User: Here are a target, a DUF6881 domain-containing protein from Naumannella halotolerans, and a nanobody designed against it.

Target: MAKANHYIRVRWIHEYEELPVELYSELDSQGWELRKVEVFAGGRSQAADAYGGAGDTRLGGEPVLPIDEIALDPQFKPEFVDRREFEDAWRCARRSVARWAS

Starting nanobody: QVQLQESGGGLVQAGGSLRLSCAASGRTSSIKAVGWFRQAPGKEREFVAAIFVVLGVMKYVDSVKGRFTISRDNSKNTVYLEMNSLKPEDTAVYYCGAGGTGFDDIMSEKSYTYWGQGTQVTVSS

Predicted starting complex, target first:
Amino acid sequence: MAKANHYIRVRWIHEYEELPVELYSELDSQGWELRKVEVFAGGRSQAADAYGGAGDTRLGGEPVLPIDEIALDPQFKPEFVDRREFEDAWRCARRSVARWAS
Amino acid sequence: QVQLQESGGGLVQAGGSLRLSCAASGRTSSIKAVGWFRQAPGKEREFVAAIFVVLGVMKYVDSVKGRFTISRDNSKNTVYLEMNSLKPEDTAVYYCGAGGTGFDDIMSEKSYTYWGQGTQVTVSS
């Protein structure tokens, strides 16, 4: 049986307002992103799924590395989170202007 | 220790499309980000788009949003720039750059240690 989806949060330590400071990912059993939330300084957030995303936010084209490999770079502080924490971030991001221009 | 080779440039009519490739070789595991920059005659090199390798974070300059798409194929150590709806003002030499383990501003050319030699894109009206 396929393993259930899992969820991670990655804090990203840097000083640039154009890059997210925190990312939430819903991942399948092989590490592919199903949904993603990018959180920027000041609390603005943008969501993406298979159909697109807000702003520059898009799903990655490769599986996300295992959490312990992400953590090898000290600018990243990854951790597993439960579905509820992911869904809260997702809903918050979707409440902002969610239309994507084409 | 990283070599970058751009390809895919050429002459295209306005409204047309091109796909640029940036193939990386050498110690590619140290690459944190790959960016595309462009330089038109008489102008400074400007940021176009970048992709951050670890989490797939992507950024674009406003003038190309919706028209250009950056992507990466890790199995080929290659980053692509799909350019659609090209305009004469997109005419430039396009360079790919790769950033190493020290992370700086992904949109600044100073954050990139390794550079390709460039590929010319010319968009005629």
């Amino acid at each position: 049986m396929a393993k259930a989806n899992h969820y991670i949060r990655v804090r990203w330590i840097h000083e640039y307002e154009e890059l997210p400071v925190e990312l939430y990912s819903e991942l399948d059993s092989q590490g592919w992103e199903l949904r993603k939330v990018e959180v920027f300084a000041g609390g603005r957030s943008q969501a993406a799924d298979a159909y697109g995303g807000a702003g520059d936010t898009r799903l990655g084209g490769e599986p996300v590395l295992p959490i312990d490999e992400i953590a090898l770079d000290p600018q990243f502080k990854p951790e597993f989170v439960d579905r509820r924490e992911f869904e809260d971030a997702w809903r918050c991001a979707r409440r902002s202007v969610a239309r994507w221009a084409s | 220790q990283v070599q970058l080779q751009e390809s895919g440039g050429g002459l295209v009519q306005a409204g047309g499309s091109l796909r640029l490739s940036c193939a990386a070789s050498g110690r590619t595991s140290s690459i944190k980000a790959v960016g595309w920059f462009r330089q038109a005659p008489g102008k400074e090199r400007e940021f176009v788009a970048a992709i951050f390798v670890v989490l797939g974070v992507m950024k674009y300059v406003d003038s190309v949003k919706g028209r250009f798409t950056i992507s990466r194929d890790n199995s080929k150590n290659t980053v692509y720039l799909e350019m659609n709806s090209l305009k004469p003002e997109d005419t430039a030499v396009y360079y790919c750059g790769a950033g190493g383990t020290g992370f700086d501003d992904i949109m600044s050319e100073k954050s990139y240690t390794y550079w390709g030699q460039g590929t010319q894109v010319t968009v005629s009206s």

How does the nanobody sit?

Expert: Its CDR2 lies against a hydrophobic patch on the target's strands, including Trp12, Leu23 and Phe76. CDR3 meets target Tyr16, Leu19 and Gln75, while the framework forms salt bridges with target Asp56 and Glu62. Numbering is sequential along each chain, not an antibody scheme. Every structure and binding verdict here is a prediction from a modelled interface, not a measurement.

User: Each trial is compared with the best design so far, the incumbent. In CDR3, Asp104 grazes target Tyr16, while Asp105 rests against it and hydrogen-bonds to it through backbone. Is the D104Q, D105T variant a weaker or stronger partner?

Expert: Apparently neither, by prediction, so the start stays. Gln104 takes over the backbone bond to Tyr16 and Thr105 bonds to target Glu18, but binder Phe103 loses target Gln75. Gains and losses may cancel.

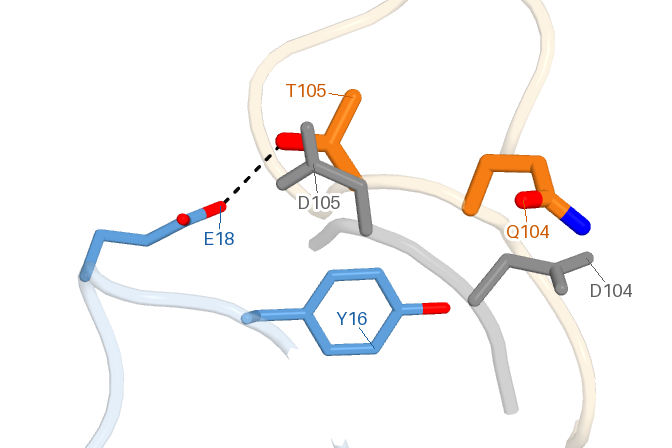
D104Q and D105T near target Tyr16 and Glu18, with old side chains gray, new ones orange and target residues blue. Here and below, any dashes link polar atoms that lie close in one sampled model; the text goes by what most predictions agree on, which may be fewer bonds.

User: Val57 in CDR2 touches target Trp12 and Pro20. Would V57Q leave predicted binding unaffected?

Expert: No, it would drop sharply, with no reliable placement of the nanobody. A longer, polar side chain probably suits this nonpolar spot poorly.

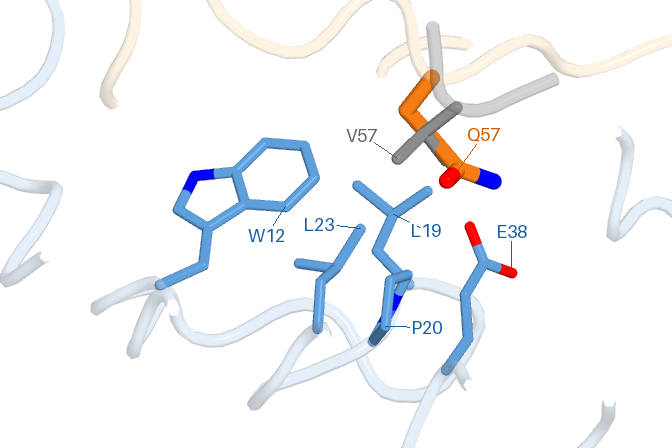
V57Q with target Trp12, Pro20 and Leu23.

User: Binder Leu55 contacts target Val10, Leu23 and Phe76, with a backbone bond to Lys36. Is L55W, paired with D105F beside target Tyr16, a stronger binder?

Expert: No, it is predicted to be much weaker, and its position is uncertain. Either large ring could crowd the interface, but this pair cannot show which.

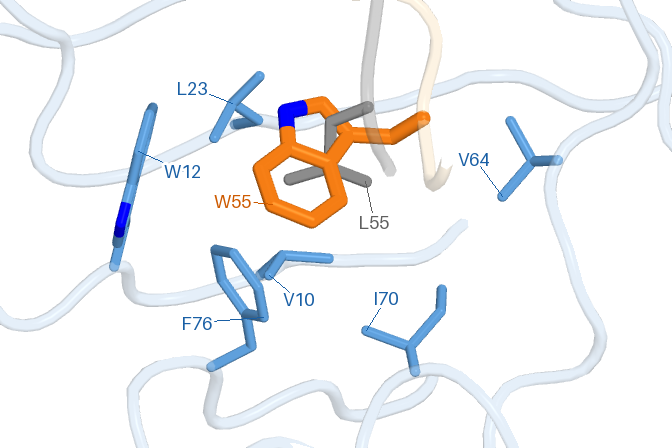
L55W among target Val10, Leu23 and Phe76.

User: Binder Phe52 lies against target Trp12 and Phe76. Does F52K make a weaker or stronger partner?

Expert: Far weaker, the prediction suggests, with no dependable docking. Placing a charge against that hydrophobic patch is probably costly.

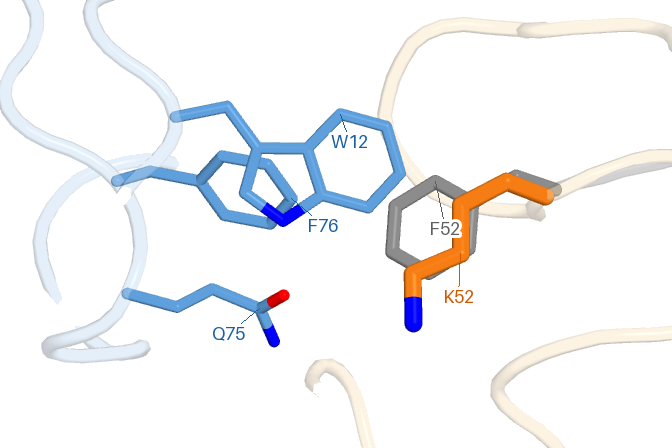
F52K beside target Trp12 and Phe76.

User: What about F52W with V54Q, where the binder's valine touches target Ile70 and Phe76? Is binding unaffected?

Expert: No, predicted binding falls. Trp52 keeps both aromatic neighbours, while Gln54 keeps Phe76 and trades Ile70 for Leu65. In CDR3, Phe103 and Ile106 lose their contacts. Extra bulk or polarity may shift the nanobody.

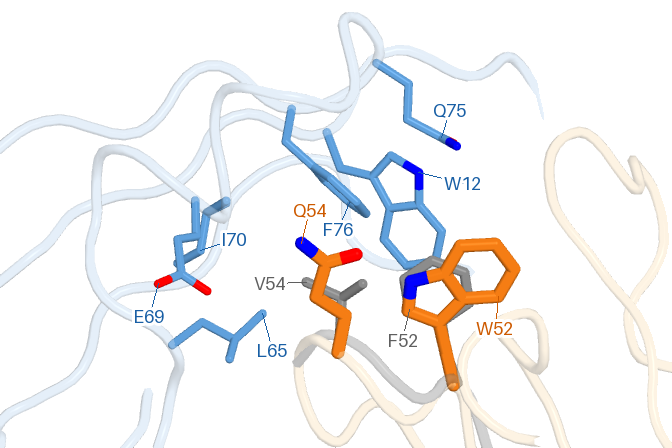
F52W and V54Q with target Trp12, Leu65, Ile70 and Phe76.

User: L55N replaces the leucine facing target Val10, Leu23 and Phe76. Is that a stronger binder?

Expert: No, the model makes it much weaker and cannot place it reliably. Asparagine is near leucine's size, so burying its polar amide is the likely problem.

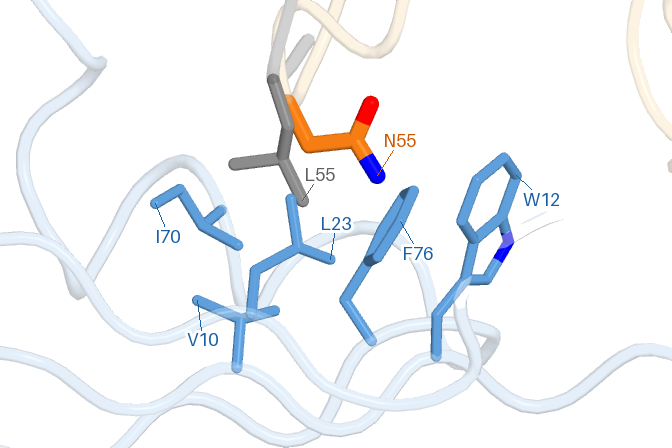
L55N among target Val10, Leu23 and Phe76.

User: Binder Lys59 touches target Glu18 and Leu19 and bonds to Glu18's backbone. Is K59E, with V54S beside target Ile70 and Phe76, weaker or stronger?

Expert: Far weaker by prediction, without a trustworthy pose. Glutamate could repel the target's nearby acids, and serine offers little hydrophobic surface. Either might be responsible.

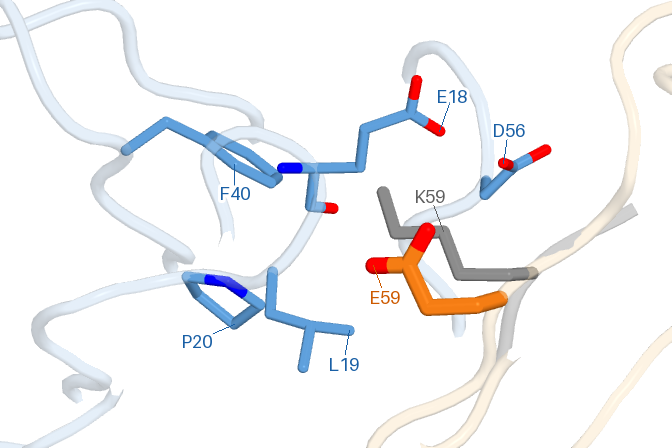
K59E near target Glu18, Leu19 and Asp56.

User: V57A trims the valine on target Trp12 and Pro20, and I106V trims the isoleucine on target Leu19. Is binding unaffected?

Expert: No, it is expected to drop. Val106 keeps Leu19, but Ala57 reaches only Trp12. Binder Lys59 also loses its bond to Glu18, and Phe103 its contact with Gln75. The smaller side chains plausibly loosen the fit.

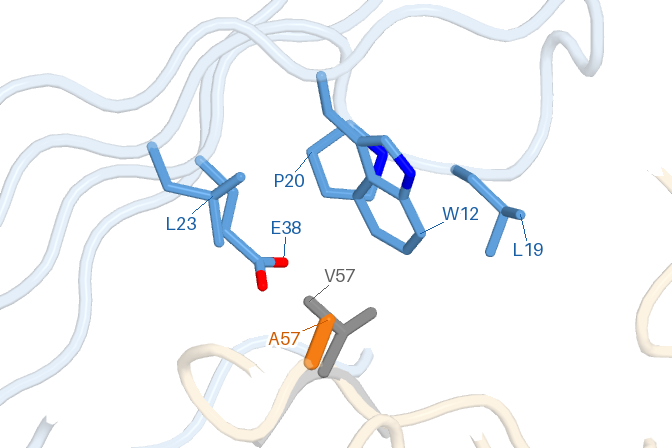
V57A with target Trp12, Leu19 and Pro20.

User: Is L55W alone, replacing the leucine against target Val10, Leu23 and Phe76, a stronger binder?

Expert: No, it is modelled as far weaker, with no settled pose. Tryptophan is probably too big here. It is enough to explain the earlier paired result, leaving the effect of D105F unknown.

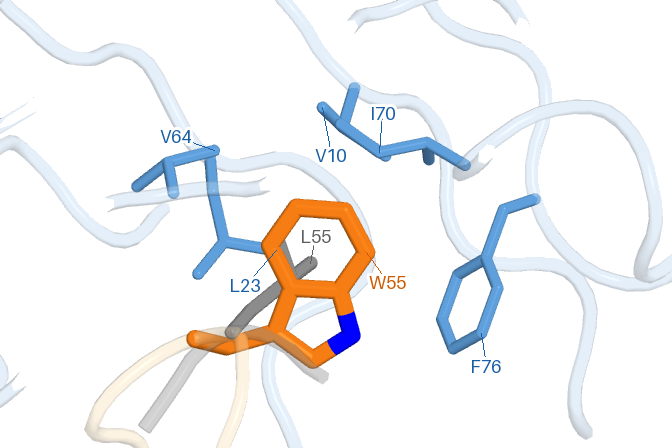
L55W with target Val10, Leu23, Val64 and Phe76.

User: L55I changes that same leucine, and G56N replaces a glycine that only brushes target Lys36 and Arg58. Weaker or stronger together?

Expert: Stronger, the prediction says, and both changes join the incumbent. Ile55 meets target Trp12 and Phe76. Asn56 touches target Glu33 and Gly60, makes a backbone bond to Lys36 and bonds to Glu62's backbone. The pair seems to add polar anchoring while keeping the patch covered, though neither change is isolated.

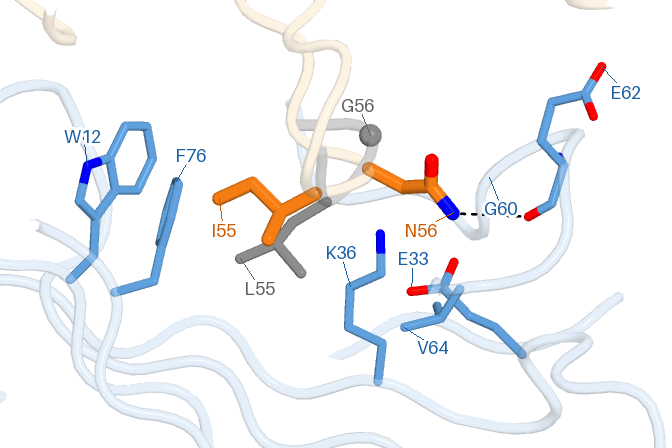
L55I and G56N with target Trp12, Glu33, Lys36, Gly60, Glu62 and Phe76.

User: In this incumbent, Asp104 skims target Tyr16 and Leu19. Would D104I leave binding unaffected?

Expert: Yes, essentially unaffected in the prediction, so it is not kept. Ile104 settles against target His14 and Tyr16, but that added contact brings no clear benefit.

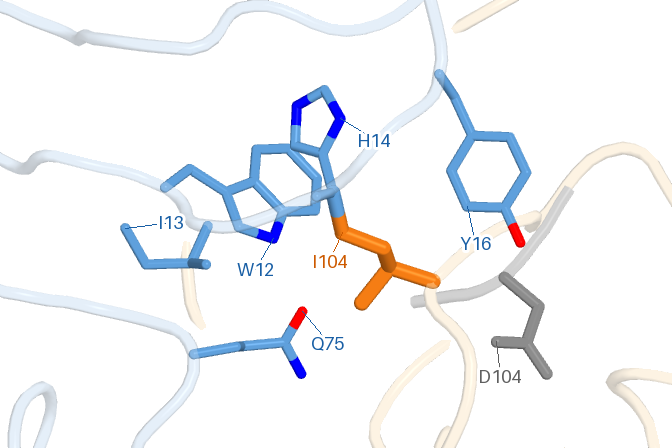
D104I near target His14 and Tyr16.

User: Take D104I with F52N, whose phenylalanine now touches target Trp12 and Leu19. Is that a stronger binder?

Expert: Yes, it is predicted to be stronger, and both changes carry forward. Asn52 only grazes target Trp12 and Phe76, while Ile104 reaches Trp12, His14, Tyr16 and Gln75. Binder Met107 gains target Leu19, although binder Lys32 loses its salt bridge to target Asp73.

Since D104I alone was neutral, F52N matters, at least in this pairing. A small, uncharged residue may give Ile104 room to reach Trp12, which lysine or tryptophan would be unlikely to do.

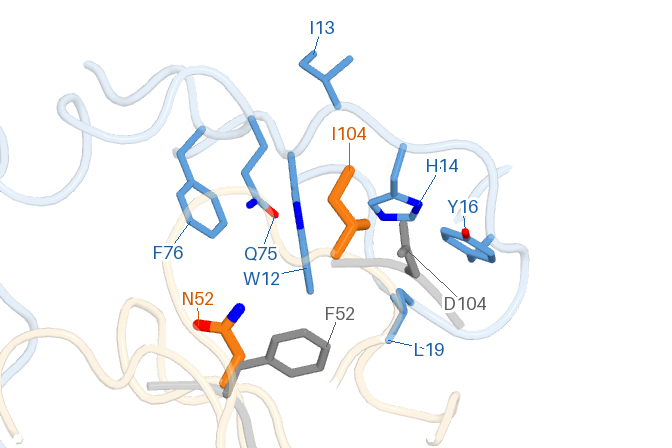
F52N and D104I with target Trp12, His14, Tyr16, Gln75 and Phe76.

User: Binder Ile55 contacts target Trp12 and Phe76, and binder Met58 lies along target Arg58. Is the I55T, M58R variant weaker or stronger?

Expert: Much weaker, it appears from the model, which finds no convincing pose. Threonine brings polarity into the patch, and the new arginine may repel the target's. Their effects cannot be separated.

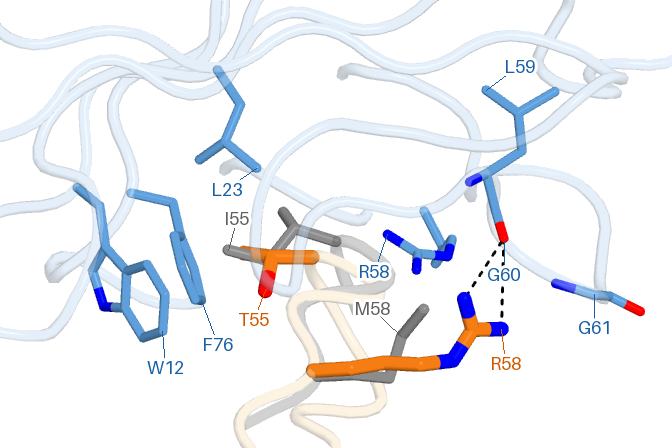
I55T and M58R with target Trp12, Arg58 and Phe76.

User: Binder Phe103 now makes a backbone bond to target Gln75, and Asp105 rests on target Tyr16. Would F103Y with D105T leave binding unaffected?

Expert: No, computed binding drops. Thr105 keeps Tyr16, but Tyr103 loses the bond and only brushes target Pro74 and Gln75. Binder Ile104 also leaves Trp12. D105T appeared in an earlier neutral pair, which hints at the tyrosine without isolating it.

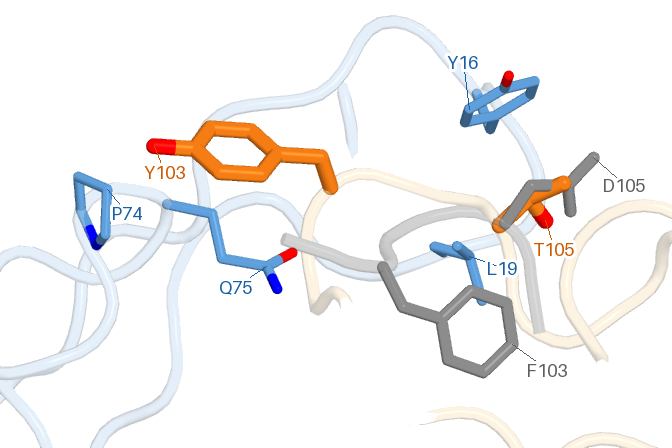
F103Y and D105T with target Tyr16, Pro74 and Gln75.

User: I55F and V57K replace two residues touching target Trp12, the first also meeting Phe76 and the second Pro20. Is this a stronger binder?

Expert: No, it is predicted to be far weaker and cannot be placed with confidence. A bulky ring at 55 and a long polar side chain at 57 both echo earlier losses, so either could contribute.

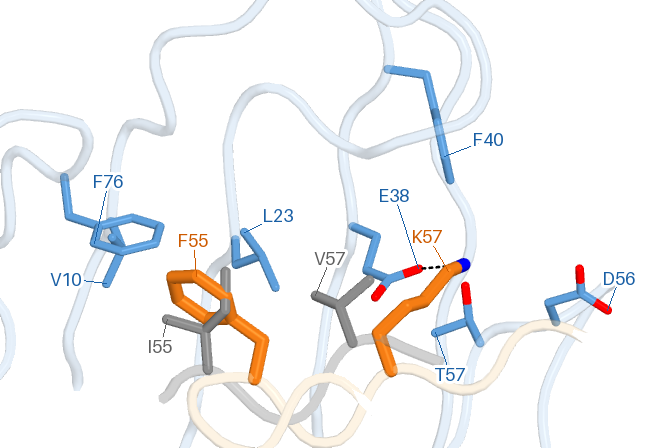
I55F and V57K with target Val10, Leu23, Glu38 and Phe76.

User: F103L changes the residue whose backbone bonds to target Gln75. Weaker or stronger?

Expert: Stronger, by prediction, so it is kept. Leu103 makes the same bond, and the contacts do not explain the gain.

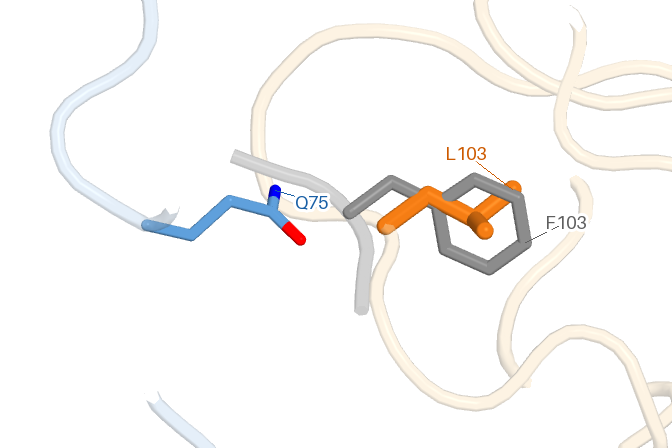
F103L beside target Gln75.

User: Which design comes out best overall?

Expert: The one carrying F52N, L55I, G56N, F103L and D104I. It is predicted to bind far better than the start, with a confidently modelled interface.

Final nanobody: QVQLQESGGGLVQAGGSLRLSCAASGRTSSIKAVGWFRQAPGKEREFVAAINVVINVMKYVDSVKGRFTISRDNSKNTVYLEMNSLKPEDTAVYYCGAGGTGLIDIMSEKSYTYWGQGTQVTVSS

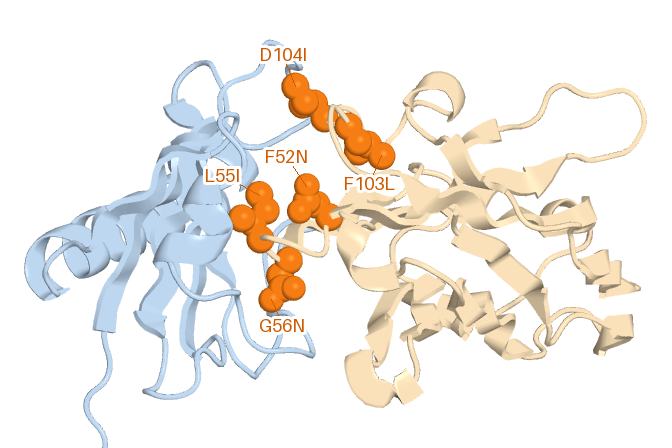
The final complex, with the target pale blue, the binder pale orange and side chains that differ from the start as orange spheres.

User: What does this target want from a binder?

Expert: The predictions favor modest aliphatic side chains in CDR2: Val54, Ile55 and Val57 cover target Trp12, Pro20, Leu23, Leu65, Ile70 and Phe76. Beside them, Asn56 supplies hydrogen bonds to target Lys36 and Glu62.

In CDR3, they favor Ile104 against target Trp12, His14 and Tyr16, paired with a small, neutral Asn52 in CDR2. Leucine is preferred at 103, with its backbone bonded to target Gln75. Binder Ile106 and Met107 cover target Leu19, and binder Lys59 and Lys65 complement target Asp56.

They disfavor tryptophan or asparagine at binder position 55, glutamine at 57 and lysine at 52. Polar residues at 54, an acid at 59 and arginine at 58 also look risky, though the evidence comes only from paired changes.